User: The target is a C-type lysozyme inhibitor domain-containing protein from Alphaproteobacteria, possibly just one domain of it: MMRTAAACLALFALAAPAQAQTSFFLGLPISGDADRKLVRYDCEGAESFDVEYVNAAPNFLAFVPYDGQTYLMATVLSGSGARYAAANLVWWNKGTDAELYDLTQGEDAPPILTCSEHIQTP

The starting design is an 84-residue minibinder: GDIRLYLPFPPFPNPENSTTTIKPSEDEDNVIVTVTDTDDYTGESETYTAVVDKETGEVTWYDEDGNEVEFEDDELPDEVYLAN

Where does it sit?

Advisor: The binder's first strand pairs with the target backbone at Leu26, Leu28 and Ile30, and its second at target Ala34 and Arg36. Salt bridges reach target Asp33, Lys37 and Arg40. All structures and outcomes here come from computation, not experiment.

User: With that design as the baseline, what do leucine 7 to isoleucine and tyrosine 41 to isoleucine do?

Advisor: First-strand Leu7 lies against target Leu28, Val54 and Phe63, and loop residue Tyr41 against target Pro122. Predicted binding is weaker, with no reliable placement. Isoleucine's branch near the backbone may fit the hydrophobic patch poorly, but either substitution could be responsible.

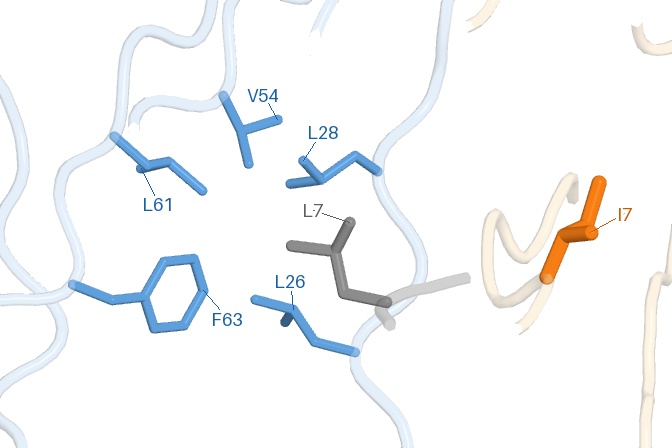
Leucine 7 to isoleucine on the earlier pose, with the old side chain gray, the new orange, and target Leu26, Leu28, Val54, Leu61 and Phe63 blue. Only one of the repeated predictions is pictured each time, with dashes for its possible hydrogen bonds; some don't hold up in repeat predictions, and the text doesn't count them.

User: And isoleucine 22 to leucine?

Advisor: Ile22, in the second strand, meets target Ala34 through both backbone and side chain. Predicted binding is about the same. The binder shifts, keeping the backbone hydrogen bond but losing the packing, which therefore seems dispensable.

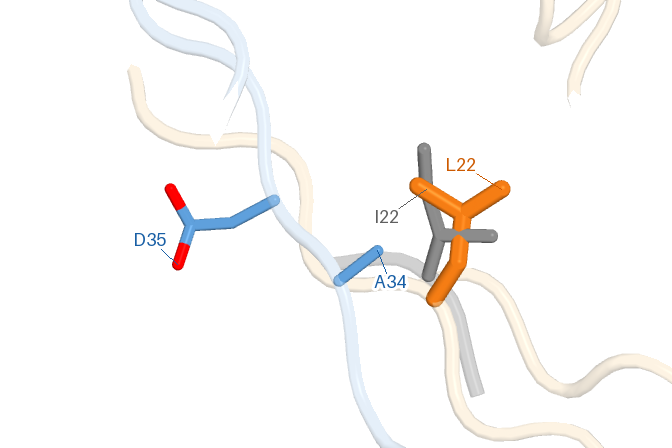
Isoleucine 22 to leucine, beside target Ala34 and Asp35.

User: What about proline 24 to asparagine with aspartate 74 to tryptophan?

Advisor: Second-strand Pro24 rests on target Ile30 and Gly32, while loop residue Asp74 has no lasting contact. This mutant is a poorer predicted binder. Its position is uncertain; losing proline's rigid ring may matter, as may the added tryptophan.

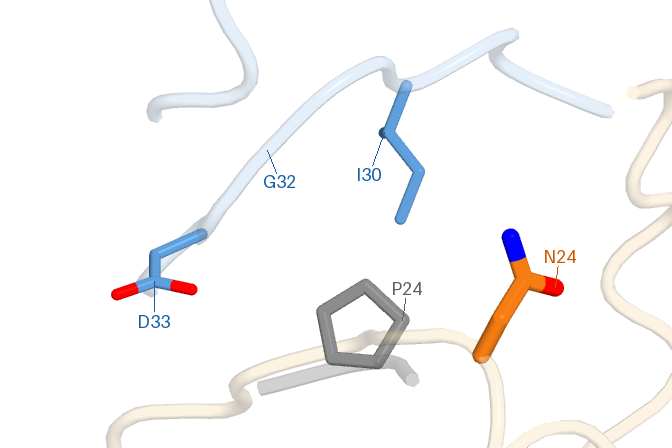
Proline 24 to asparagine on the earlier pose, with target Ile30, Gly32 and Asp33.

User: Leucine 5 to valine, serine 18 to aspartate and glutamate 70 to leucine?

Advisor: Leu5 pairs with target Leu28. Second-strand Ser18 grazes target Met1 and Arg36 through Leu38, and loop residue Glu70 grazes target Ala5. The modelled interaction is about as strong as before. The binder shifts, losing backbone bonds to target Leu26 and Leu28 and packing at Ile30 and Phe63. The contacts don't explain why this is tolerated.

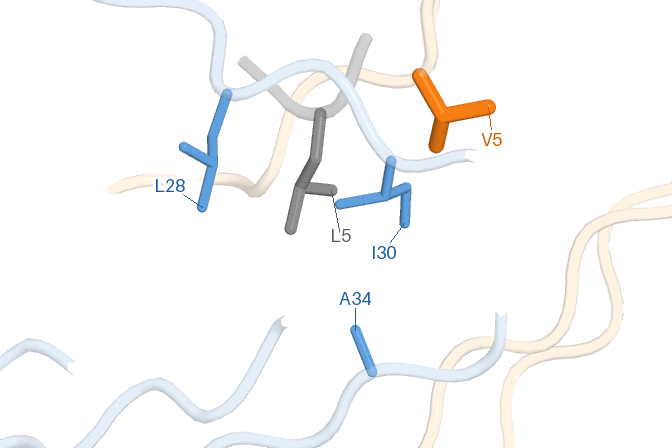
Leucine 5 to valine, near target Leu28, Ile30 and Ala34.

User: How about isoleucine 22 to glutamine, aspartate 39 to glutamate and glutamate 46 to valine?

Advisor: Ile22 sits on target Ala34, while Asp39 and Glu46, in the third and fourth strands, touch target Met1. The mutant is predicted to bind more weakly, and no clear arrangement emerges. Since leucine is tolerated, position 22 may prefer a nonpolar residue, though glutamine's effect isn't isolated.

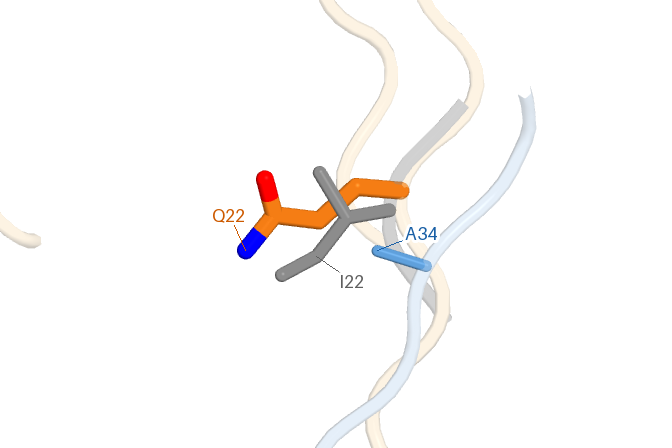
Isoleucine 22 to glutamine on the earlier pose, with target Ala34.

User: Lysine 23 to arginine alone?

Advisor: Second-strand Lys23 lies against target Asp33 and forms a salt bridge with it. The modelled interaction gets weaker, and the placement is unreliable. Arginine keeps the charge, so its broader tip may be the difficulty.

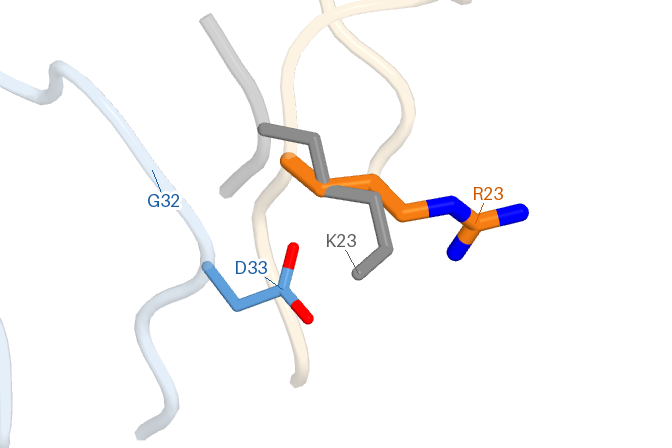
Lysine 23 to arginine, beside target Gly32 and Asp33.

User: Phenylalanine 12 to leucine, threonine 20 to isoleucine and lysine 23 to alanine?

Advisor: The loop backbone at Phe12 and second-strand Thr20 both hydrogen-bond to target Arg36, and Lys23 pairs with target Asp33. Predicted binding is weaker. The new contacts are unclear, but removing a hydroxyl and a charge plausibly costs polar interactions.

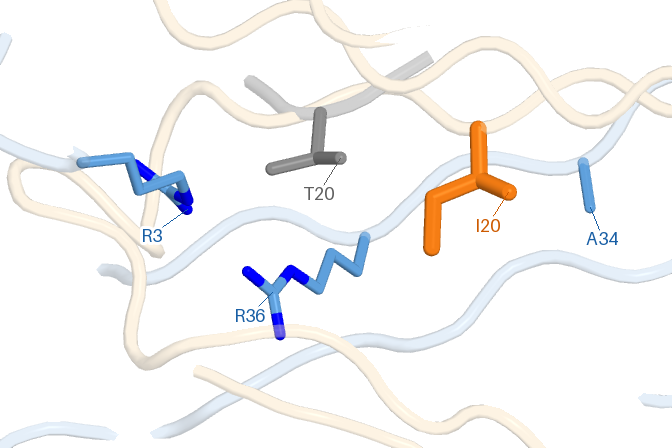
Threonine 20 to isoleucine on the earlier pose, with target Arg3, Ala34 and Arg36.

User: What of glutamate 16 to alanine, lysine 23 to glycine and aspartate 73 to asparagine?

Advisor: Glu16 and Lys23 tie the second strand to target Arg40 and Asp33, while loop residue Asp73 has no regular partner. The result is a poorer predicted binder with no dependable pose. Neither salt bridge can form, which is a likely cause, and glycine may also loosen the strand.

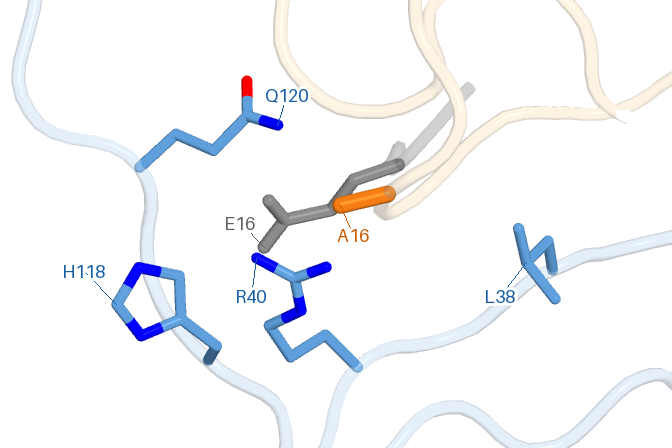
Glutamate 16 to alanine, with target Leu38, Arg40, His118 and Gln120.

User: Isoleucine 3 to valine?

Advisor: First-strand Ile3 pairs with and leans on target Ile30. Predicted binding hardly changes. The extra methyl group may be unnecessary, though the mutant's placement is too uncertain to tell.

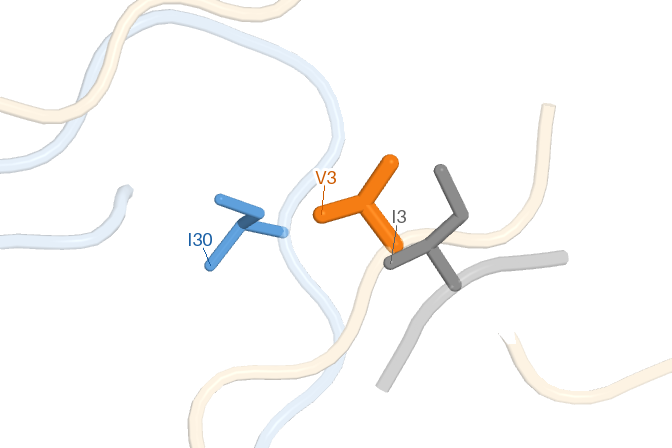
Isoleucine 3 to valine, beside target Ile30.

User: Proline 13 to asparagine with aspartate 78 to asparagine?

Advisor: Both are in loops, where Pro13 brushes target Arg36 and Asp78 makes no consistent contact. This is a comparable predicted binder, though its pose is doubtful. Probably neither original side chain contributes much.

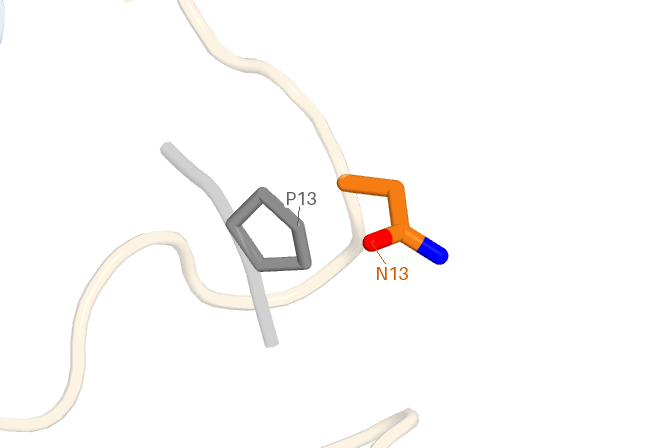
Proline 13 to asparagine, with no target residue close enough to draw.

User: Proline 15 to arginine and glutamate 44 to phenylalanine?

Advisor: Loop residue Pro15 just reaches target Leu38, and fourth-strand Glu44 just reaches target Met1. Predicted binding stays level. Arg15 remains peripheral and Phe44 finds no partner. In a shifted pose, binder Arg4 gains contact with target Gly27 while binder Asn14 loses target Leu38, perhaps an even trade.

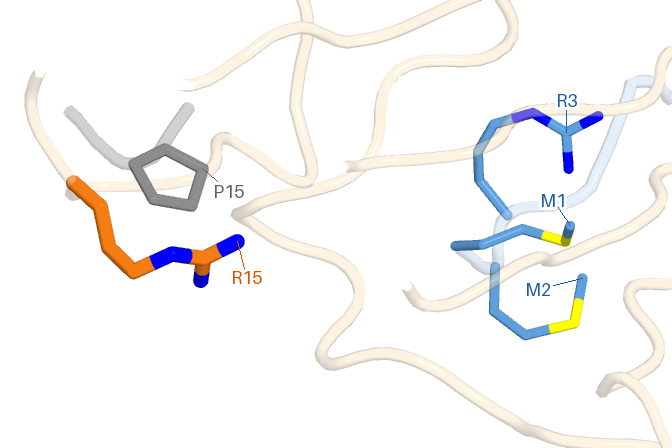
Proline 15 to arginine, with target Met1, Met2 and Arg3.

User: Isoleucine 3 to leucine, proline 13 to glycine and asparagine 14 to methionine?

Advisor: The baseline is still the starting design, with Ile3 on target Ile30, Pro13 grazing target Arg36, and loop residue Asn14 against target Arg36 and Leu38. This mutant is predicted to bind far more tightly and becomes the baseline.

Leu3 keeps the same contacts, Gly13 grazes target Phe12, and Met14 spreads across target Arg36, Lys37, Leu38 and Glu52. The binder shifts so that its Leu5 and Leu7 meet target Arg36, while its Thr20 loses side-chain contact there and its Tyr41 leaves target Pro122. Methionine's long, flexible chain may suit the hydrocarbon stems of those charged residues, and glycine may let the loop adjust, but the credit can't be divided.

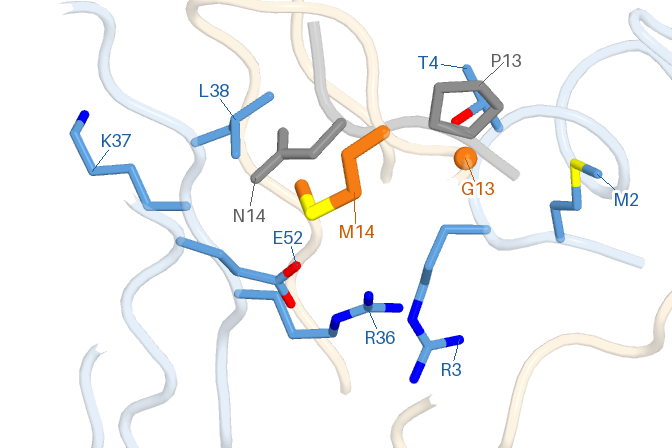
Asparagine 14 to methionine and proline 13 to glycine, with target residues including Arg36, Lys37, Leu38 and Glu52.

User: Proline 8 to glutamate, phenylalanine 71 to leucine and glutamate 79 to aspartate?

Advisor: First-strand Pro8 and sixth-strand Glu79 both touch target Phe25, and Glu79 forms a salt bridge with target Arg36. Loop residue Phe71 skims target Met1. The modelled interaction gets far weaker, with no trustworthy pose. A charge at position 8 may suit the aromatic ring poorly, and the shorter aspartate may not reach the arginine.

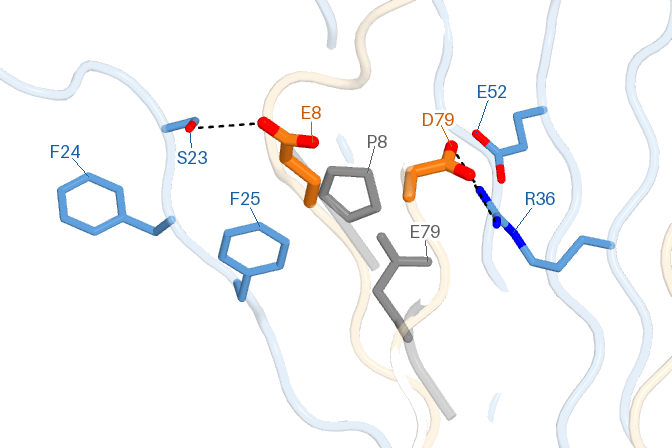
Proline 8 to glutamate and glutamate 79 to aspartate, with target Ser23, Phe24, Phe25, Arg36 and Glu52.

User: Arginine 4 to tryptophan and tyrosine 6 to lysine?

Advisor: In the first strand, Arg4 touches target Leu28, and Tyr6 covers target Phe25 and Gly27. Predicted binding is stronger, and both substitutions join the baseline. Trp4 spans target Gly27, Leu28 and Pro29. Lys6 stays on target Phe25, now joined by binder Phe12, although binder Leu7 loses target Phe63. Broader coverage of the target strand may help, but neither substitution is tested alone.

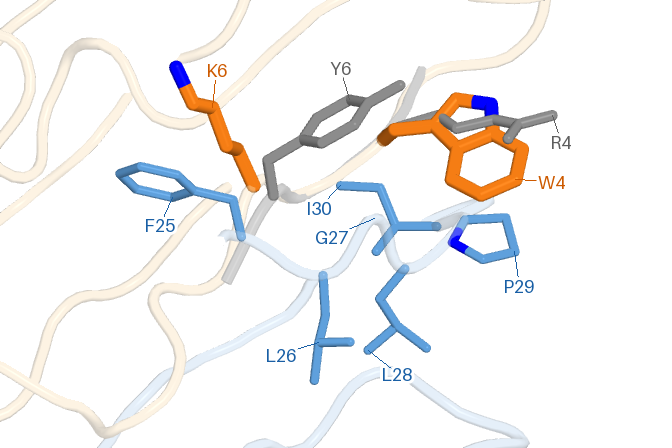
Arginine 4 to tryptophan and tyrosine 6 to lysine, along target Phe25 through Ile30.

User: Leucine 7 to tyrosine, proline 10 to lysine and phenylalanine 12 to glycine?

Advisor: Leu7 now contacts target Leu28, Arg36 and Val54, while loop residues Pro10 and Phe12 meet target Ser23 and Phe25 respectively. The mutant is a far poorer predicted binder. Tyr7 keeps its backbone bond but lies against target Leu26 and Phe63, Lys10 only grazes target Arg36, and Gly12 has no stable contact. As the pose shifts, binder Phe9 loses its hold on target Phe24 and Leu26. A bulkier residue and a looser loop may together dislodge this stretch.

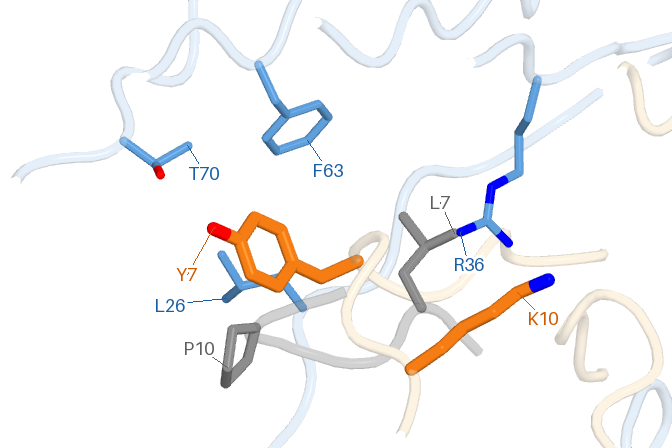
Leucine 7 to tyrosine and proline 10 to lysine, with the old binder overlaid on the new pose, near target Leu26, Arg36, Phe63 and Thr70.

User: Tryptophan 4 to valine with phenylalanine 12 to methionine?

Advisor: Trp4 covers target Gly27 through Pro29, and Phe12 touches target Phe25. Predicted binding is essentially unchanged, so the baseline stays. Val4 retains target Gly27 and Leu28, while Met12 brushes target Ser23 and Arg36. Neither aromatic ring appears essential, which cautions against crediting the earlier gain to tryptophan's size.

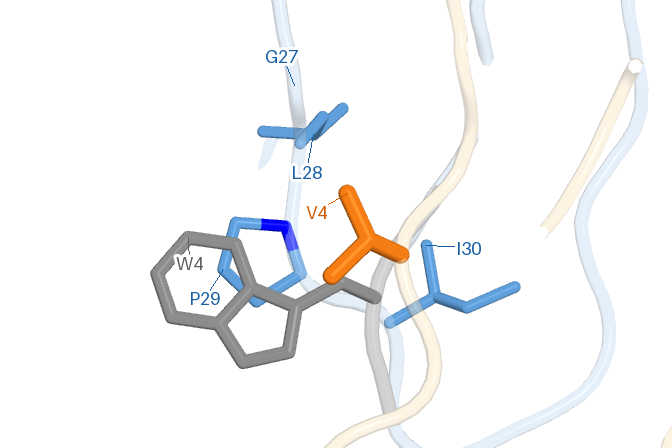
Tryptophan 4 to valine, along target Gly27 through Ile30.

User: Aspartate 78 to valine?

Advisor: Asp78 sits in a loop without a steady partner on the target. The modelled interaction gets stronger, and the mutant becomes the baseline. Val78 only grazes target Arg36. Elsewhere, binder Glu16 no longer sits near the like-charged target Asp50, binder Phe12 leaves target Phe25, and binder Tyr41 loses a hydrogen bond to target His118. Reduced repulsion might help, but the direct contact doesn't explain the gain.

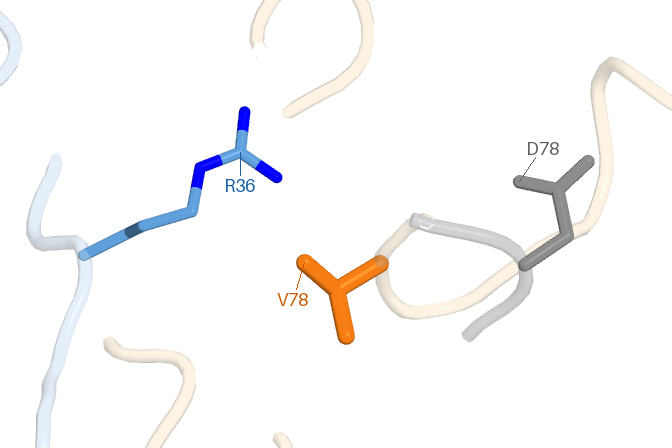
Aspartate 78 to valine, with the old binder overlaid on the new pose, near target Arg36.

User: Which design is best overall?

Advisor: That one, a far better predicted binder than the start, with a confidently modelled interface: GDLWLKLPFPPFGMPENSTTTIKPSEDEDNVIVTVTDTDDYTGESETYTAVVDKETGEVTWYDEDGNEVEFEDDELPVEVYLAN

It carries Leu3, Trp4, Lys6, Gly13, Met14 and Val78.

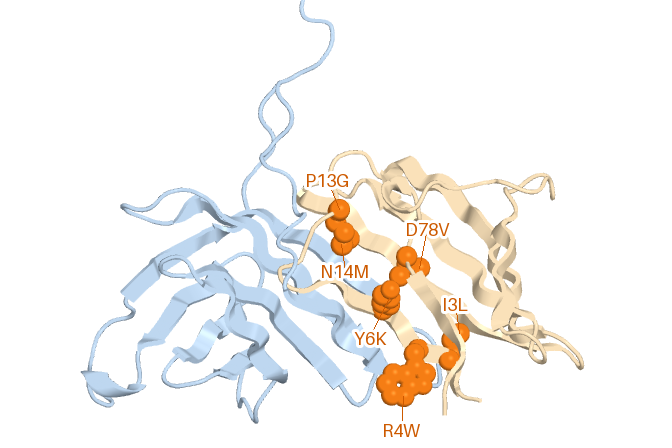
The whole final complex, with the target pale blue, the binder pale orange and side chains that differ from the start as orange spheres.

User: So what does this target want from a binder?

Advisor: The predictions favor two binder strands paired with the target backbone, one along Ser23 to Ile30 and the other along Ala34 to Leu38.

The first is largely nonpolar. It places an aliphatic residue at position 3 against target Ile30, Leu7 against target Leu28, Arg36 and Val54, Pro8 on target Phe25, and Phe9 among target Phe24, Leu26, Phe63 and Thr70. Position 4 accepts tryptophan or valine. The second strand is more polar, with Glu16 facing target Arg40, Thr19 joining binder Asp40 at target Lys37, and Lys23 beside target Asp33, though position 22 seems to suit an aliphatic side chain. Between the strands, the favored loop has Gly13 and a long, nonpolar Met14. Valine is favored over aspartate at position 78, for unclear reasons.

The predictions argue against replacing binder Lys23, even with arginine. More tentatively, since these substitutions come in groups, they disfavor reshaping Leu7, putting charges in place of Pro8 or Pro10, and giving up Glu16, Thr20, Pro24 or Glu79.